User: The target is a bacterial DUF4178 domain-containing protein, possibly just one domain of it: MQKLSCPGCGAELTLQSSATVYLVCPYCKNTVIHDRDWKSFGLMADLPLEVTPLQIGSQGLYADEGFELIGRQRIRWENGYWTEWAALFPKGRIGFLSEAQGHWMMSFPVPLAKPIADAKLLWAGKTFSIDKTGTFRVVDAKRARCIGIEGELPFTPKLNEEILYLDSTDDNNRFMGVEIIEATGEHRAFLGKYVDFKDFKFKNLRKLDGW
The starting antibody Fv, numbered sequentially along each chain, is: VH: EVQLQESGPSLVKPSQTLSLTCSVTGDSRTSNLFSWIRKFPGNKLEYMGYITKFGNTNYHPSLKSRISITRDTSKNQHYLQLSSVTTEDTATYYCANNFFKYWGEGTLVTVSA VL: DIVLTQSPATLSVTPGDSVSLSCRASQSADGYLHWYQQKSHESPRLLIKYVSKLQSGIPSRFSGSGSGTDFTLSINSVETEDFGMYFCQQDENPPWTFGGGTKLEIK

A model of the two together, with the target as the first chain:
């Protein structure tokens, strides 16, 4: 899946990742989804610029591996928003960089053999276990929804659907994120770490005052 | 070594707003659950509320109409505002992080006409 | 609201005695019960999390037990540095609450 013509405007699009199944055309803003073939699913509204200098195309380091940001989701909750970036690593690996309230987390999907028991009762302070991964304590739980996308994603997002987001940590300073899709009950888990922004050693940043 | 320190006025008049600051030093990357607890005369501890690192708040229901907890990540500080105070709000106020693992030294606030 | 009732309110002992401090919850705390020590003019100090998990730097003479609604903090062979207030605290169900405390004092 290296190149395609945008079904909305005909522009030639070059995919950065072979895992991409969802993208927003940068020219016409059509949502393009791979379901046996590439189909247009309507226009994506323009997203506000982020308050930080990250952009699609920004490049950084994590655990001595280079990565490039290829897509983003803007997530809204009662008291604000945060952004989830799709990060392309060598050999096609996709990580997720969360940018929220002056905190940055890099995480990667981990398989769940079964849904997390009683996940809707897990608020701050509660603990849960994932087989073969460990036990985690919830530090934040909030309901939120994706309100817009830019660039490429390796999954089809649930736009405007309510998702319960659990952020948790363990005794080894690992980050565990869990997403519970309210409508379907599907659980997704992401294991990673908190990272200081400067340690990413980002390049190709937007020019912003104070950065 | 995480260290917390409360600061603010020690005397507040009834009907005013009590404003306190918690300053955190040490490894703030791992800090979470930025909380306020108070101790009344007579040694009764009361959980007041918290703000998470991502801005989610939880307040004791008895204080919900009068309390605001906010945070400034760049300064590594979190703040308490308690409006419409009375003499019954006289207490030692503590900030605490990480599910009350780390506590500040406490600051006595007296509400008196 | 989960009300935590600590007993006795005051416990007078001689150094070397072994003691138990009770915390009773008005409804199950389901293992989300924690113990703190507060000496005069000091901040509370976390001793035990999750009923029985002794915290780093806390002497092994402290232990916790219990389940459901009944919880106990035990001090084996009290030392002079152990005198002060002891509080239980629950975070099973909001609002989070503290017990009224037990004062451990020298006889």
What is the site like?

Expert: Its strands carry the target's R137, V139, D140, K142 and D167, beside loops around Q101 and A124. Heavy CDR-H2 lies near D140, while heavy CDR-H3 and the light chain meet A124 through T127 and R137. All structures and binding effects here are computed, not measured, and may be mistaken.

User: What do heavy R29V and light K49R do?

Expert: Predicted affinity falls sharply. Heavy R29, in CDR-H1, rests against the target's Y194 and forms a salt bridge with D196, which valine cannot do. Light framework position 49 stays positive near the target's R137. The mutant cannot be placed reliably, so the cause is uncertain.

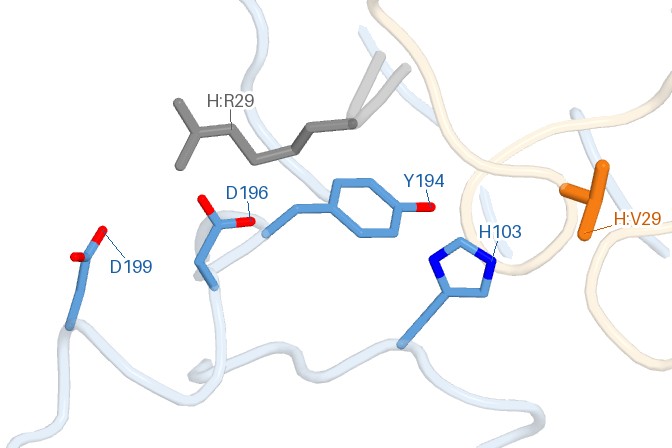
Heavy R29V overlaid on the earlier pose near Y194 and D196, with the old side chain gray, the new one orange and target residues blue. Throughout, dashed lines are the polar contacts of just the one model drawn; the text follows the consensus of the predictions, so the two can differ.

User: And heavy K53L with heavy F99N?

Expert: They are predicted to weaken binding greatly. Heavy K53 lies against the target's H103 and Y194, and heavy F99 covers A124, G125, R137 and V139. Small, polar asparagine may replace that ring poorly, but no dependable pose emerges.

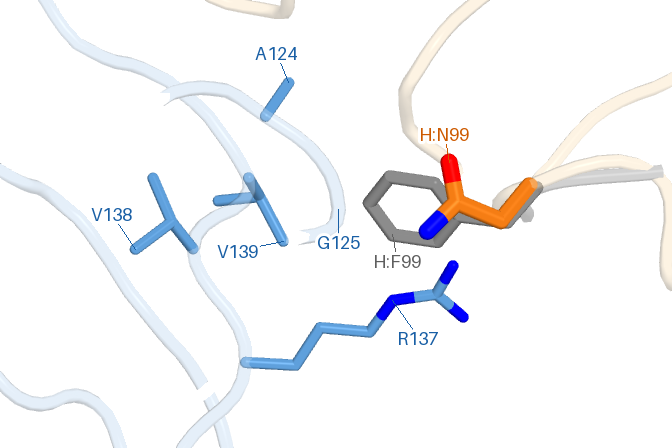
Heavy F99N overlaid on the earlier pose near G125, R137 and V139.

User: What about heavy N56S with light E92N?

Expert: Predicted affinity rises, making this the current lead. Heavy S56 gives up contacts with the target's W77 and A141 but keeps a hydrogen bond to D140 and adds one to K142. In CDR-L3, light N92 trades a salt bridge with the target's K126 for a hydrogen bond, keeping its backbone bond. Neutral polar groups seem to suit both spots, though either could explain the gain.

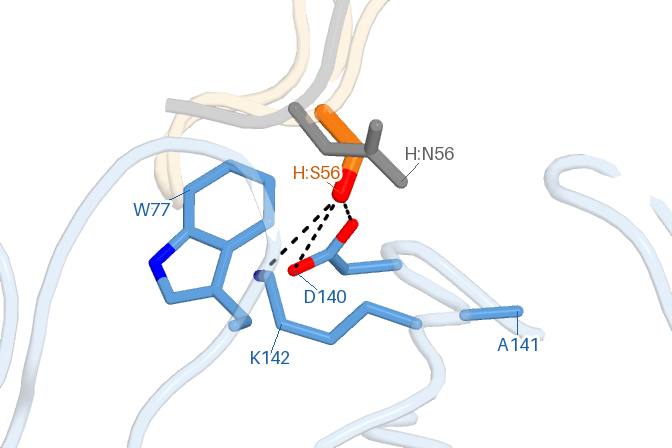
Heavy N56S near W77, D140 and K142.

User: Heavy F99L with light Y32F?

Expert: Predicted affinity drops far below the current lead's. Heavy 99 loses its flat ring, and light 32, in CDR-L1, loses the hydroxyl available for hydrogen bonding to the target's T127. Either might matter, as the mutant's position is unresolved.

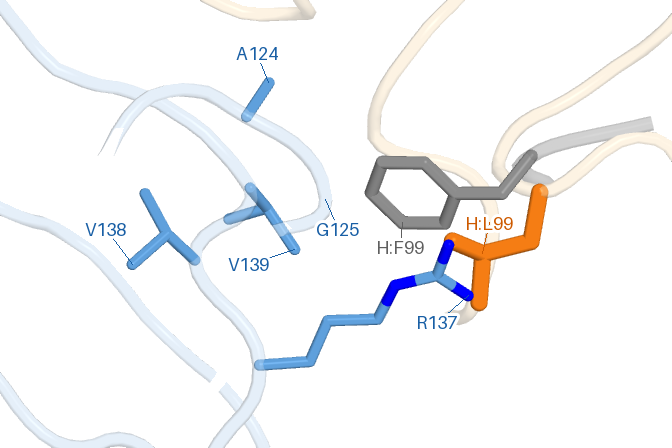
Heavy F99L overlaid on the earlier pose near A124, G125 and R137.

User: How do heavy F54V and light Y50N fare?

Expert: The pair is predicted to weaken binding. Heavy F54 touches the target's A100, H103, M105, V139, D140 and D167, while valine reaches only A100 and D140. In CDR-L2, light 50 loses its hydrogen bond to R137. Both replacements may be too short.

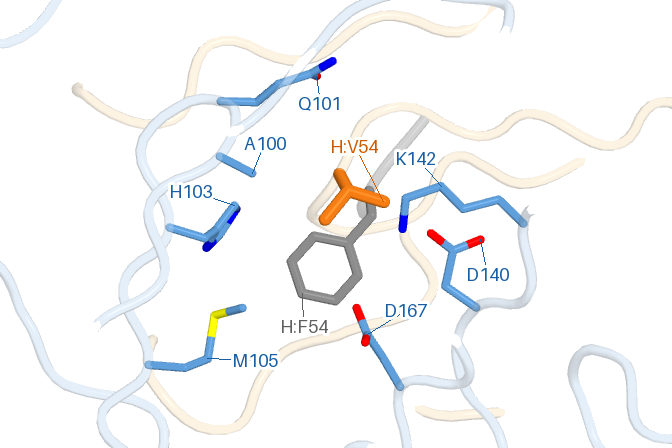
Heavy F54V near A100, D140 and D167.

User: Heavy R29Y with heavy F99Q?

Expert: A large fall in affinity is predicted. In the current lead, heavy R29 only grazes the target's D196, whereas heavy F99 sits against A124, G125 and R137. That casts suspicion on the lost ring, though there is no trustworthy pose to check.

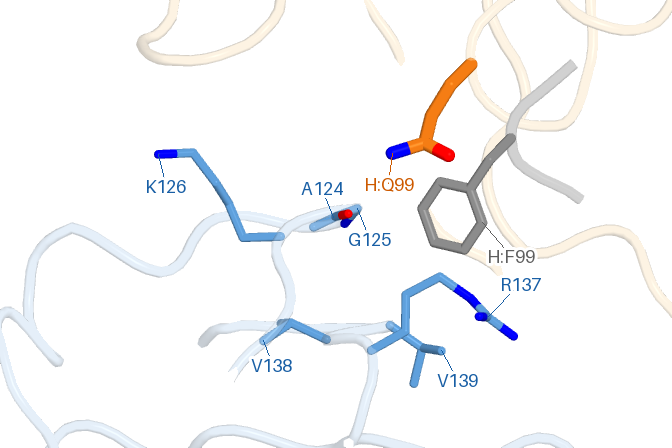
Heavy F99Q near A124, G125 and R137.

User: What if heavy G55E accompanies heavy F99L?

Expert: Predicted affinity falls steeply. Heavy E55 leans on the target's W77 and Q101, where glycine makes little contact. Heavy L99 keeps G125 and R137 but loses A124. Hydrophobicity alone may not suffice there, although the added charge could also contribute.

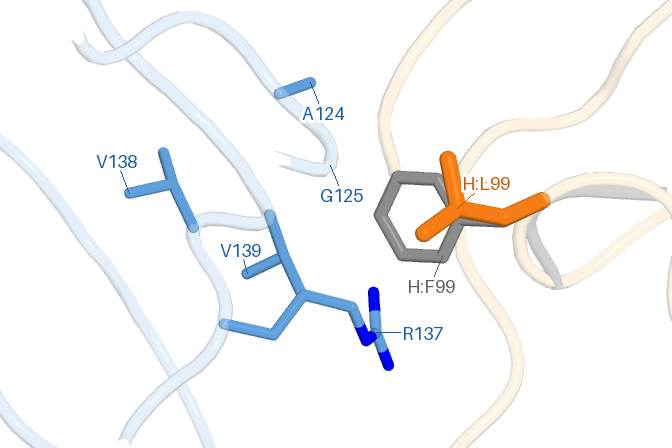
Heavy F99L near A124, G125 and R137.

User: Heavy F54Q with light Y50Q?

Expert: This mutant is predicted to strengthen binding and becomes the current lead. Heavy Q54 touches fewer residues than phenylalanine but hydrogen-bonds to the target's K142 and D167. Light Q50 loses the bond to R137 and only skims the surface. I infer that a long polar side chain suits the charged surroundings of heavy 54, though its effect is not isolated.

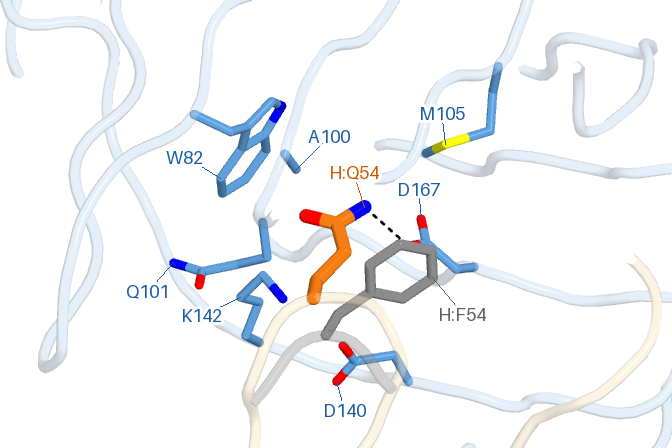
Heavy F54Q near A100, K142 and D167.

User: Heavy T30P with heavy F99D?

Expert: Predicted binding weakens greatly. Heavy P30 loses threonine's contact with the target's N173. Heavy D99 forms a salt bridge with R137, but leaves G125 and V139, and the pose shifts. One charge pair apparently cannot offset these losses.

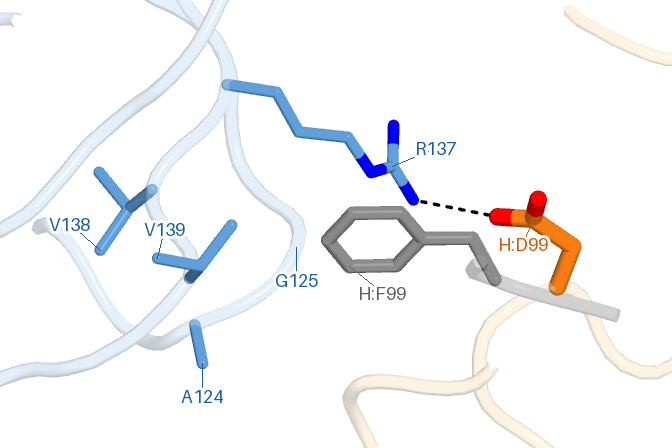
Heavy F99D near G125, R137 and V139.

User: Light Y32R with light P94V?

Expert: Predicted affinity falls a long way. Light Y32 lies against the target's G125 and K126 and hydrogen-bonds to the T127 backbone. Arginine loses all this and brings positive charge near R137, probably causing repulsion. Light V94 only brushes the target's W123, where proline sits snugly.

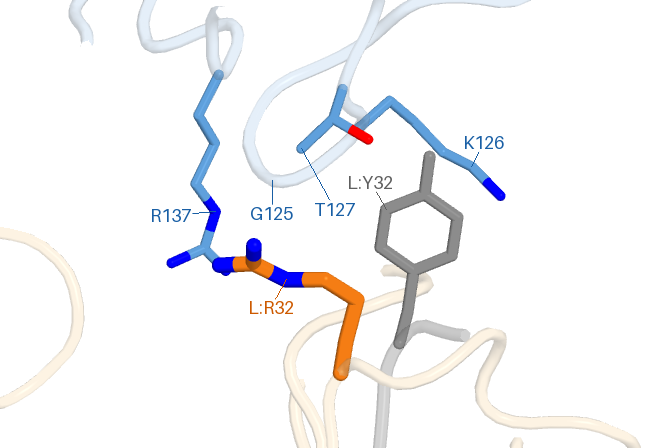
Light Y32R near K126, T127 and R137.

User: Light Y32P with light H34T?

Expert: Together they are predicted to weaken binding. Proline gives up tyrosine's contacts with the target's G125 through T127, and light T34 loses histidine's faint contact with R137. Light N92 also loses its backbone bond to K126, suggesting a looser hold on this stretch.

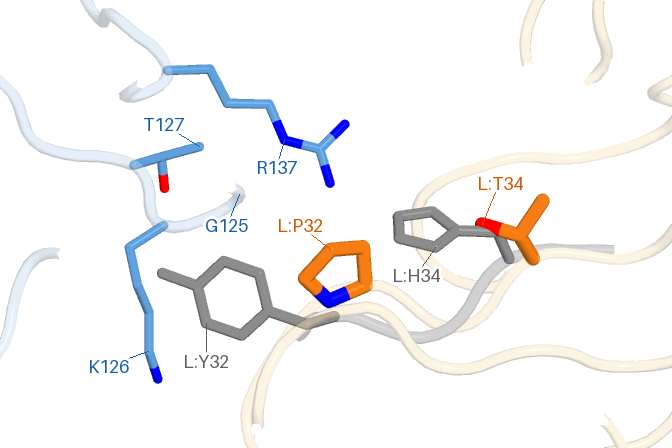
Light Y32P and light H34T near K126, T127 and R137.

User: Heavy F99I with light N93I?

Expert: Predicted affinity falls heavily. Heavy I99 holds none of phenylalanine's contacts with the target's G125, R137 and V139, while light 93 is marginal before and after. A branched side chain seems a poor stand-in for the ring.

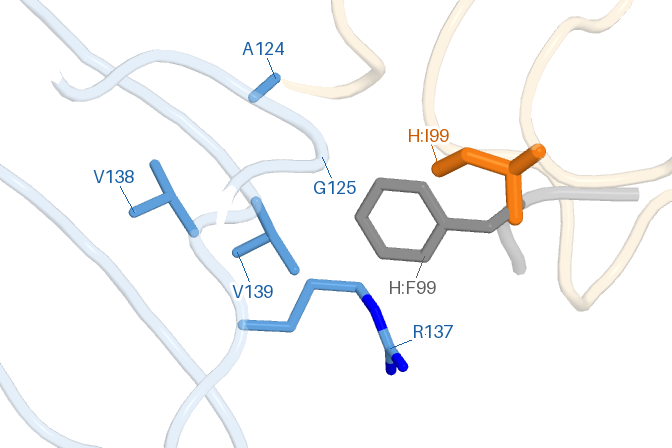
Heavy F99I near G125, R137 and V139.

User: Heavy Q54K with heavy G55L?

Expert: Predicted affinity rises, and the current lead takes both substitutions. Heavy K54 replaces a hydrogen bond to the target's D167 with a salt bridge, reaches W82 and bonds to K142 through its backbone. Heavy L55 settles against Q101, which glycine hardly reaches. Charge pairing and added packing may each help.

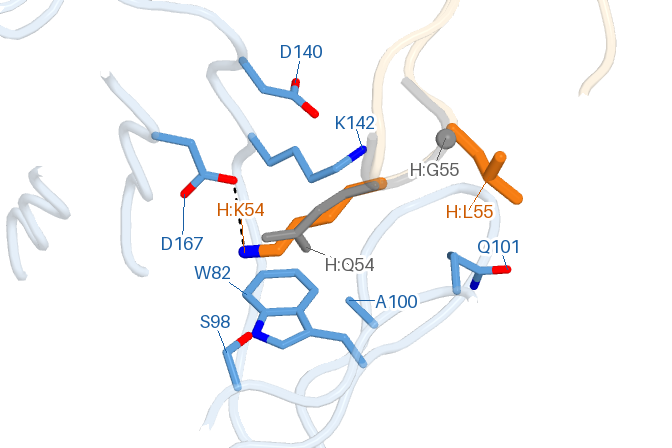
Heavy Q54K and heavy G55L near W82, Q101, K142 and D167.

User: Heavy N32K with light Y32F?

Expert: They are predicted to weaken binding severely. Heavy K32, in CDR-H1, keeps the target's V139 and adds T169, Y194 and a hydrogen bond to N173, though heavy T30 loses N173. Light F32 stays against K126 but loses G125 and the T127 backbone bond. The missing hydroxyl is a plausible cause, but the contacts do not clearly explain so large a drop.

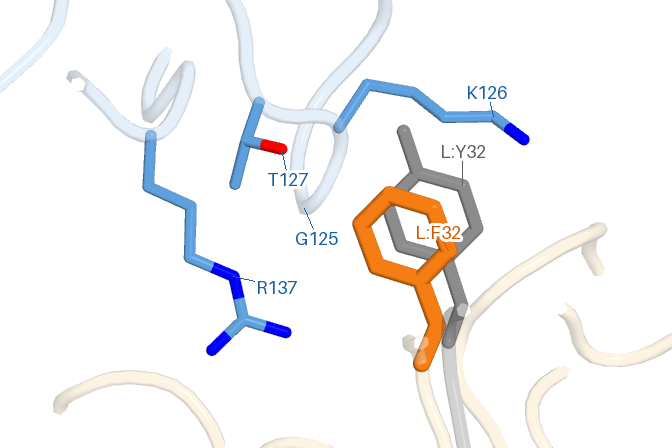
Light Y32F near G125, K126 and T127.

User: Which design is best overall?

Expert: The one with heavy F54K, G55L and N56S plus light Y50Q and E92N. Its predicted affinity is far above the start's, and its interface is modelled with confidence: VH: EVQLQESGPSLVKPSQTLSLTCSVTGDSRTSNLFSWIRKFPGNKLEYMGYITKKLSTNYHPSLKSRISITRDTSKNQHYLQLSSVTTEDTATYYCANNFFKYWGEGTLVTVSA VL: DIVLTQSPATLSVTPGDSVSLSCRASQSADGYLHWYQQKSHESPRLLIKQVSKLQSGIPSRFSGSGSGTDFTLSINSVETEDFGMYFCQQDNNPPWTFGGGTKLEIK

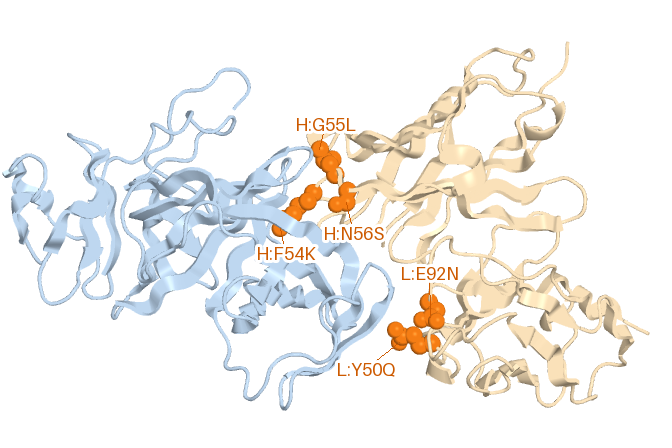
The whole final complex, with the target pale blue, the binder pale orange and side chains that differ from the start as orange spheres.

User: What does this target want from a binder?

Expert: The predictions favor keeping phenylalanine at heavy 99, over the target's G125, R137 and V139, and tyrosine at light 32, with its bond to the T127 backbone. Every mutant replacing either has lower predicted affinity, although each carries a second substitution.

In CDR-H2, they favor a long polar or positive side chain at heavy 54 to reach D167, leucine at heavy 55 against Q101, and serine at heavy 56 bonding to D140 and K142. Light N92 supplies neutral hydrogen bonds to K126, and light D91 pairs with R137 throughout the change from start to final design, although it is never varied.

They argue against aliphatic or polar replacements at heavy 99, a short hydrophobic residue at heavy 54, and positive charge at light 32 beside the target's R137.